Side-chain replacements in a nanobody against a tetratricopeptide repeat protein

The target is a tetratricopeptide repeat protein from Nostocales: MRAKTLFQEVIQKAENINWHRVINSAQNWLADIAIEQGERHEAQQLITKGLTVAESSNNKRRLARYQRSFARWEKQWGSIESARHYATKAMNGFNLLGMLRDAEEMKWFLDALG

The starting nanobody, numbered sequentially along its chain, is: QVQLVETGGGLVQAGGSLRLSCAASGNIFSFLYMGWYRQAPGKQRELVAAIQRFGFIKYADSVQGRFTISRDNAKNAVYLQMNSLTPEDTAVYFCNANNGRIGDISSADSYWGQGTQVTVSS

The predicted pose of the binder on its target:
Amino acid sequence: MRAKTLFQEVIQKAENINWHRVINSAQNWLADIAIEQGERHEAQQLITKGLTVAESSNNKRRLARYQRSFARWEKQWGSIESARHYATKAMNGFNLLGMLRDAEEMKWFLDALG
Amino acid sequence: QVQLVETGGGLVQAGGSLRLSCAASGNIFSFLYMGWYRQAPGKQRELVAAIQRFGFIKYADSVQGRFTISRDNAKNAVYLQMNSLTPEDTAVYFCNANNGRIGDISSADSYWGQGTQVTVSS
């Protein structure tokens, strides 16, 4: 079973019981999978929706995770300057949340951008 | 069908200010970037400022600190406040909206207005 299909099933089951934290996590993973699969437009739509919801709900964890996804999207199809901007925002958000592994990942991402 | 309509151009004396406005008709979630380019007589079209839906902003070095770009996502509109204008700012200013790269004027995901003239007299 493909990882994409599994996350879609997770979202469906979590929606049936309104487990929003699980839904949010699975939706972000779908965006990252779309990036890895080269699906530029699908990834853009998922990231745009995720960022919009994270900002309107003031959900700092979701915001940082989608900012990371957007940095990856910008590196591949957008601009390096924008990728650096959002990777920095994601790294700062992860540090404030105590998500130190995720913050270190963003530091390496930023170093690779130059 | 996407249409971009610019307003706010005109003639102004050096040191003056103008505010450009551009509204896009169509789907309000279709444009990752909106911005302004300009083309002076005999020169290539150049980026002036671009603003991403989620807050990233880029300015040309020549306008940094004098121009301010802003965006209203609900109205699908972009604005350029131009202060401390000089004759070197004289150009046709084009509104742009796109879902591709900042500065990639040849992208099929890019839409352009017809332009508005800005003339700065000394």

All structures and effects on binding here are computed predictions, not measurements.

The first trial makes the replacement L32R in CDR1 of the starting design, where leucine rests against the target's F70 and W73. The prediction lists its effect on binding as unfavorable. The variant has no reliable placement on the target, but a charged group may be a poor substitute for leucine in these surroundings. The starting design remains the template, the best design so far and the basis for the next trial.

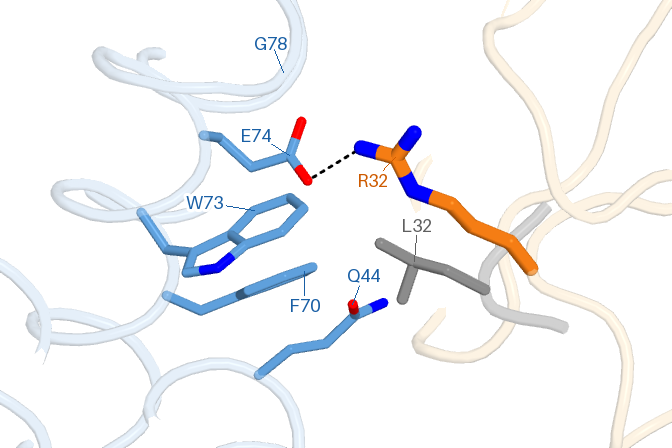
L32R, with the old side chain in gray, the new one in orange, and target residues including F70, W73 and E74 in blue. In every panel, a dashed line is a polar contact in that particular model; only those that persist from model to model count as bonds in the text.

Trial 2 makes Q52N in CDR2. The glutamine lies against the target's F70 and Y86 and hydrogen bonds to its E74, S82 and Y86. One would expect this variant to bind more weakly than the template. Its binding geometry is uncertain, though asparagine, with the same amide on a shorter stem, may fail to reach those partners.

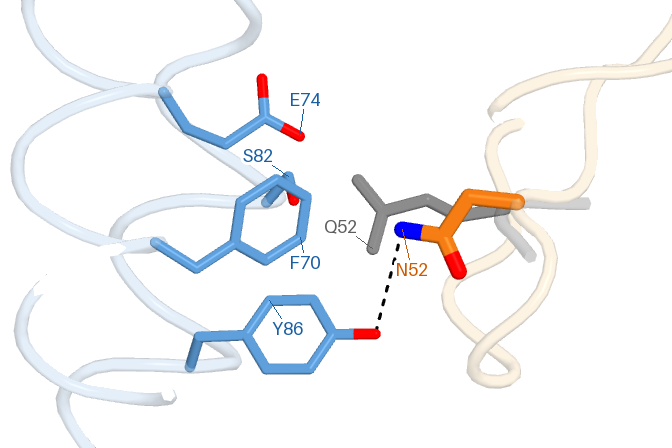
Q52N beside target residues F70, E74, S82 and Y86.

Trial 3 combines L32R, Q52D and R101M. The binder's L32 and Q52 make the contacts just described, while R101, in CDR3, touches the target's G78 and hydrogen bonds to its backbone. Together the replacements are predicted to render the binder more potent at binding, and this design becomes the template.

R32 lies against the target's W73 and forms a salt bridge with its E74. D52 hydrogen bonds to target Y86, and M101 grazes target W77 and G78. Hydrogen bonds from the binder's F54 backbone and N99 are lost. No replacement can take the credit separately, but since L32R alone is unfavorable, its effect may depend on its neighbors. Perhaps the acidic D52 helps accommodate the new positive charge.

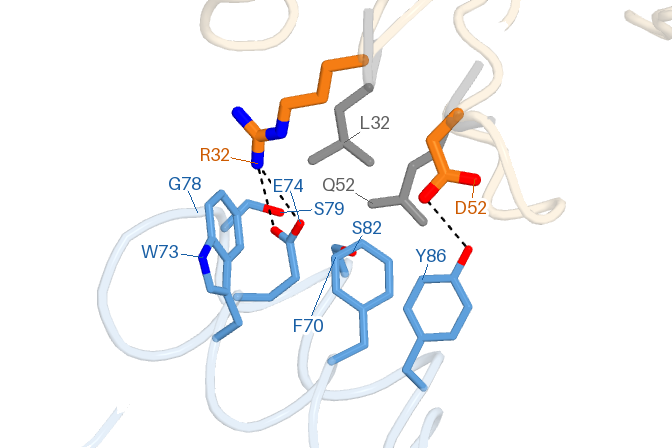
Q52D and L32R among target residues including W73, E74 and Y86.

Trial 4 makes D52F, removing the binder aspartate that hydrogen bonds to the target's Y86. Following this replacement, the binder is predicted to bind far less tightly. No dependable arrangement of the complex emerges. A phenyl ring cannot supply the hydrogen bond and may be too bulky for this spot.

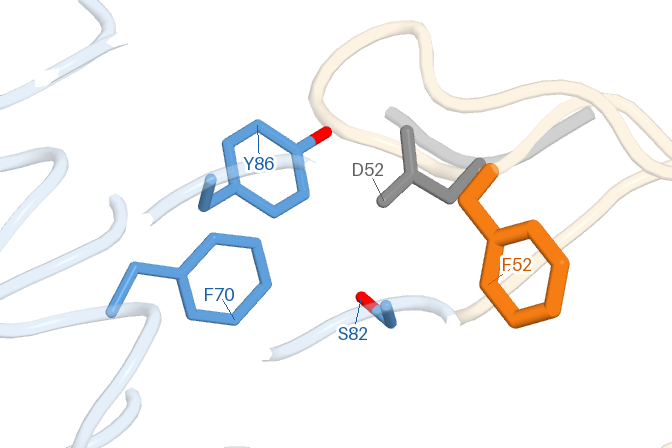
D52F laid onto the earlier design's pose, with target residues F70, S82 and Y86.

Trial 5 makes G55M in CDR2, where glycine only brushes the target's H85 and Y86. The computed effect on binding is strongly unfavorable. The variant cannot be placed with confidence; possibly the long methionine finds no room between the loop and the target helix.

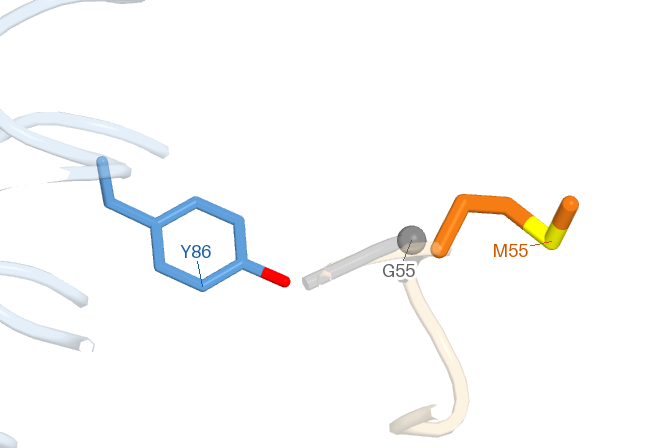
G55M next to target residue Y86.

Trial 6 makes Y33D in CDR1, at a tyrosine in slight contact with the target's E74. One would expect this variant to bind much more weakly than the template. Its contacts are unresolved. Aspartate could be repelled by the target glutamate, and losing the ring might also deprive the binder's loops of support.

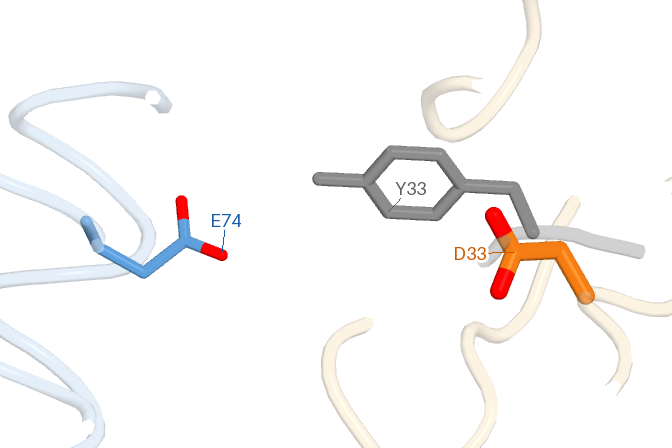
Y33D next to target residue E74.

Trial 7 makes R53Y in CDR2, where arginine skims the target's Q44 and T48. The replacement is predicted to render the binder far less potent at binding. The modelled complex is uncertain, and the arginine's faint contacts do not explain so large a loss.

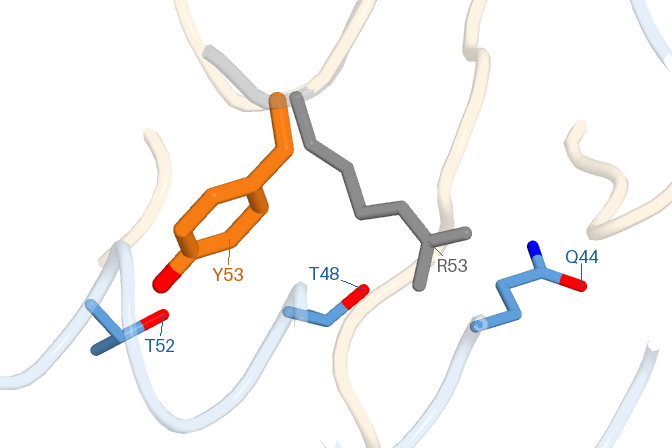
R53Y near target residues Q44, T48 and T52.

Trial 8 makes F56L in CDR2. This phenylalanine nestles against the target's E81, S82, H85 and Y86, and its backbone hydrogen bonds to that tyrosine. Following F56L, the binder is expected to bind far less tightly. No clear binding mode remains. Leucine is still hydrophobic, so the loss suggests that this stretch of target helix needs the breadth of a flat ring.

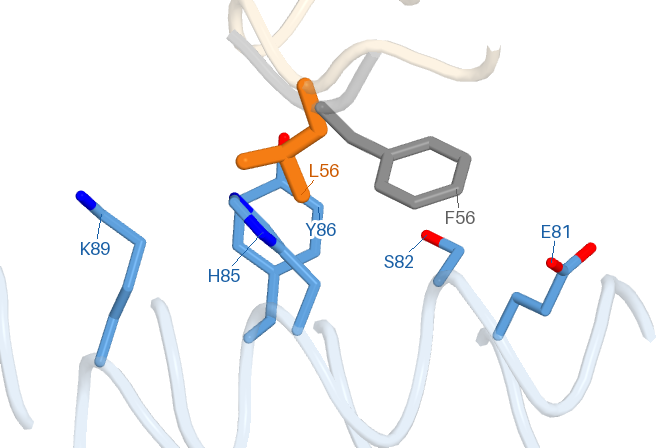
F56L laid onto the earlier design's pose, with target residues including E81, S82, H85 and Y86.

Trial 9 combines R32L, Y33F and F54L. In the template, R32 meets the target's W73 and E74, Y33 lightly touches the same glutamate, and F54 in CDR2 covers target T48, L51 and Y86. The prediction gives their joint effect on binding as strongly unfavorable. The new contacts cannot be trusted. Losing the salt bridge, the tyrosine hydroxyl or the ring at position 54 could each contribute, and this trial cannot separate them.

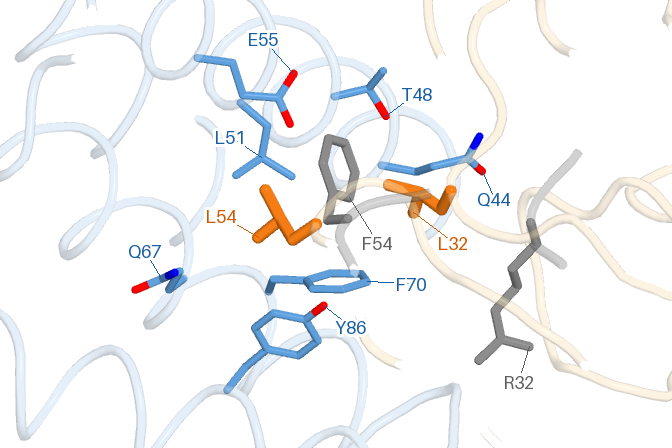
F54L and R32L among target residues including T48, L51, F70 and Y86.

Trial 10 makes F54Q alone, replacing the binder ring that sits against the target's T48, L51 and Y86. Compared with the template, one would expect much weaker binding. The variant finds no convincing position on the target. A polar amide is probably a poor match for this largely nonpolar patch.

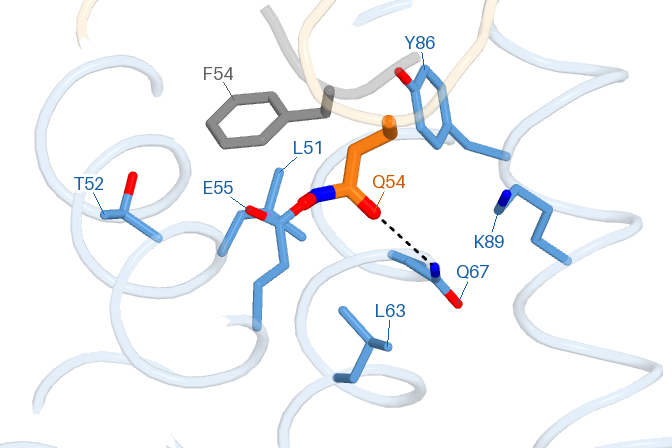
F54Q among target residues including L51, T52 and Y86.

Trial 11 makes R53L, at the binder arginine that skims the target's Q44 and T48. The replacement renders the binder less potent at binding in the prediction. L53 just reaches target T52. Elsewhere, the binder's R32 gains contact with target F70 and its Y33 hydrogen bonds to target E74, but its F56 loses the backbone bond to target Y86. That loss may outweigh the gains.

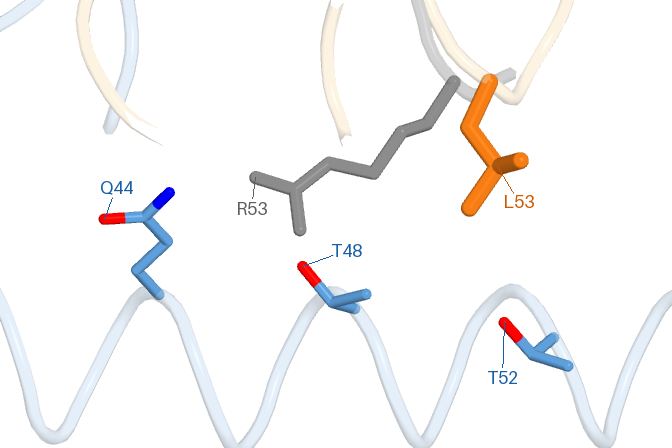
R53L near target residues Q44, T48 and T52.

Trial 12 makes S110A in CDR3, at a serine with no consistent contact with the target. Following S110A, the binder is predicted to bind more tightly, and the variant becomes the template. Alanine makes no lasting contact either, so the interface does not explain the gain. An effect on the shape of CDR3 is one possibility.

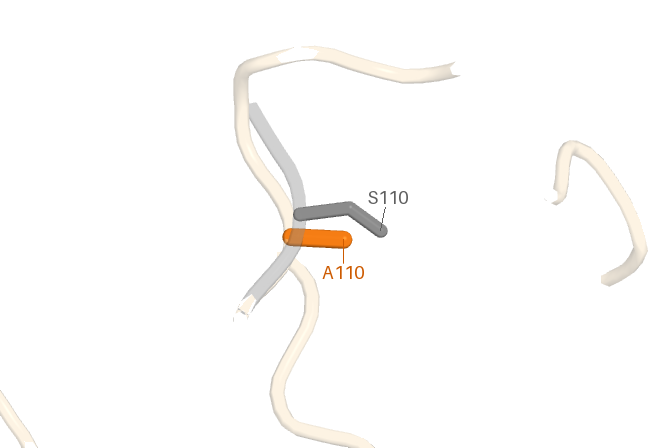
S110A, with no target residue close enough to be drawn.

Trial 13 makes R53S in the new template, where the arginine still lightly touches the target's Q44 and T48. Its predicted effect on binding is strongly unfavorable. Serine has no stable target contact, while the binder's R32 gains contact with target F70 and is no longer close to the like charge of target R40. These shifts do not account for the loss. With tyrosine, leucine and serine all faring worse, arginine may contribute through its charge or by supporting the loop.

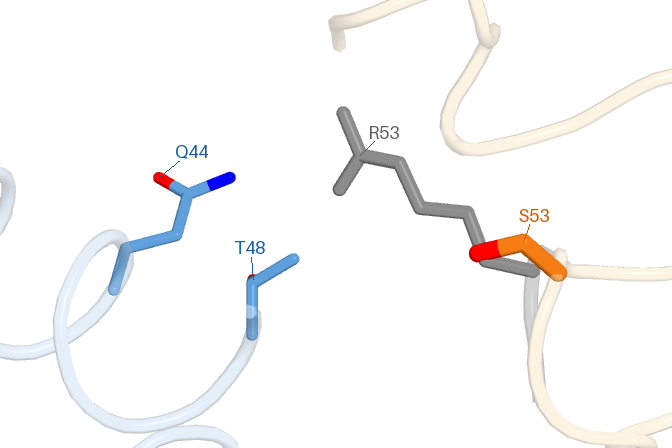
R53S near target residues Q44 and T48.

Trial 14 combines R32N, Y33F and G55E. The template's R32 lies on target W73 and pairs with target E74, close to target R40. Its Y33 grazes target E74, and its G55 grazes target H85 and Y86. One would expect this variant to bind far more weakly. Its placement is unreliable. Removing a positive charge and adding a negative one may suit a surface bearing E74 and E81 poorly, though no single replacement can be blamed.

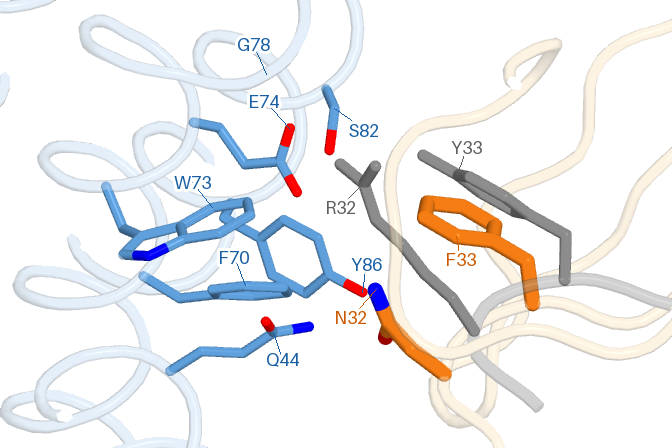
R32N and Y33F among target residues including F70, W73 and E74.

Trial 15 combines Y33R, K58I and M101F. The binder's Y33 and M101 make marginal contact with target E74 and G78, respectively, and K58 in CDR2 forms a salt bridge with target E81. The set is predicted to render the binder much less potent at binding. No well-defined complex results. Isoleucine cannot keep the salt bridge, a plausible cost, but either accompanying replacement could matter as much.

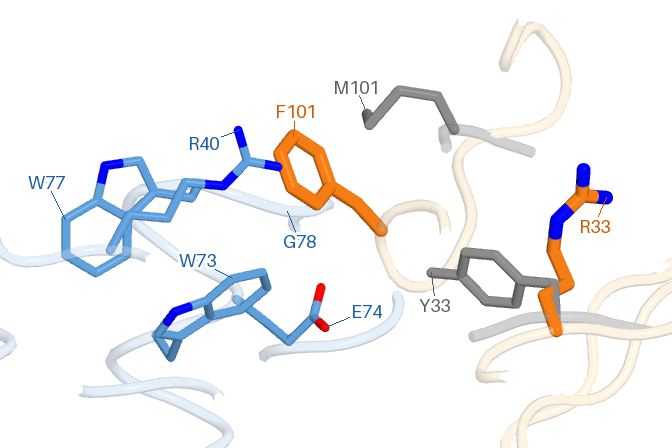
M101F and Y33R laid onto the earlier design's pose, with target residues including E74, W77 and G78.

Trial 16 makes G55T, at the binder glycine that brushes the target's H85 and Y86. Following G55T, the binder is expected to bind more tightly, and this design becomes the template. T55 hydrogen bonds through its backbone to target H85 and Y86 and through its side chain to H85, and it rests against target K89. The binder's F29 also settles against target T48, and its M101 against target S79. A short side chain with a hydroxyl seems to suit a site where the longer, nonpolar methionine does not.

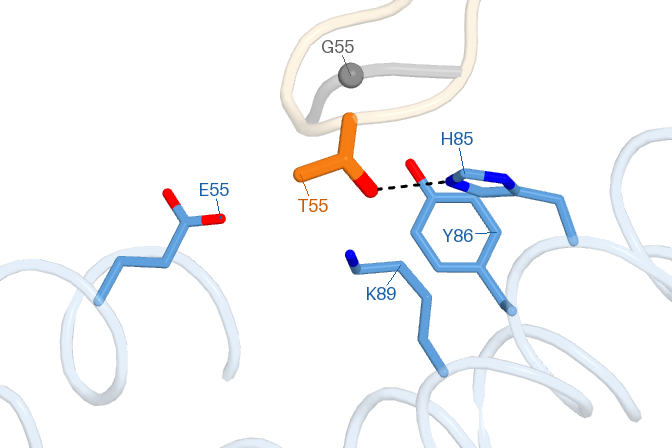
G55T beside target residues E55, H85, Y86 and K89.

Trial 17 makes R32G, removing the binder side chain that lies on target W73 and pairs with target E74, near target R40. The computed effect on binding is strongly unfavorable. Glycine keeps no regular contact, and the binder's M101 loses its hold on target S79. The packing and salt bridge appear to be worth more than any relief from repulsion, and glycine may also loosen CDR1.

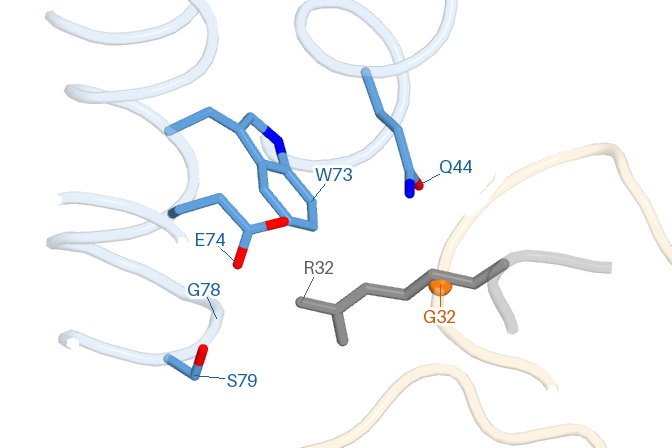
R32G among target residues including W73, E74 and S79.

Trial 18 makes R32F, at the same binder arginine beside the target's W73 and E74. One would expect this variant to bind much more weakly than the template. F32 lies against target Q44, F70 and W73, and the binder's Y33, D52 and N99 gain contacts with target E74, Y86 and R40, respectively. However, the salt bridge disappears, as do the contacts of binder F29 and M101 with target T48 and S79, and the backbone bond from binder T55 to target H85. The ring may shift the binder into a poorer overall fit despite its own close packing.

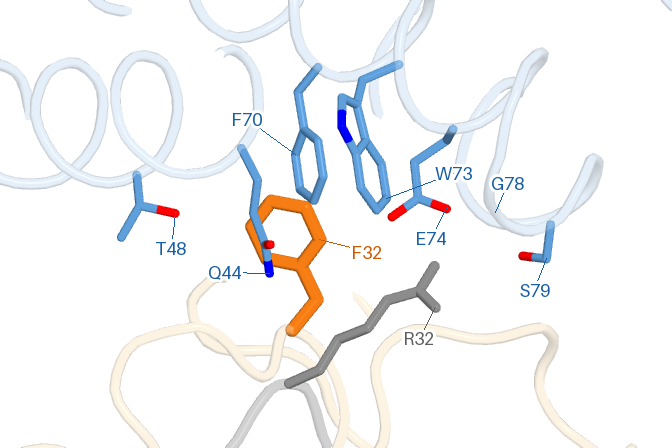
R32F among target residues including Q44, F70, W73 and E74.

The best design overall is the template from trial 16, which carries L32R, Q52D, G55T, R101M and S110A. It is predicted to bind far better than the starting design, with a confidently modelled interface.

Its sequence is: QVQLVETGGGLVQAGGSLRLSCAASGNIFSFRYMGWYRQAPGKQRELVAAIDRFTFIKYADSVQGRFTISRDNAKNAVYLQMNSLTPEDTAVYFCNANNGMIGDISSADAYWGQGTQVTVSS

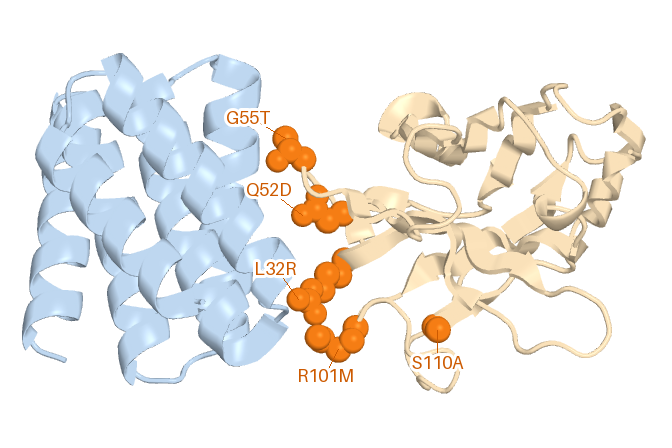
The whole final complex, with the target in pale blue, the binder in pale orange and the side chains that differ from the start as orange spheres.

The predictions favor a binder whose CDR2 gathers around the target's Y86. Phenylalanine at binder position 54 covers target T48, L51 and Y86, and another at 56 lies along the target helix from E81 to Y86. Between them, threonine at 55 supplies a compact hydrogen-bonding partner for target H85. Position 52 is best served by a polar group that reaches target Y86, here an aspartate introduced together with R32 and M101.

Around this core, the favored design sets positive side chains against the target's glutamates: binder R32 pairs with E74 while lying on target W73, and binder K58 pairs with E81. The binder's F29 and M101 add packing against target T48 and S79. The predictions also favor Y33, R53 and A110 in the binder, although direct contacts say little about why.

The replacements to avoid, by these predictions, are those that give up the rings at binder positions 54 and 56, put a bulky nonpolar side chain at 52 or 55, place aspartate at 33, or remove the arginine at 53. Once position 32 forms its salt bridge, they favor keeping arginine there, even over a ring that packs against the target's aromatic residues.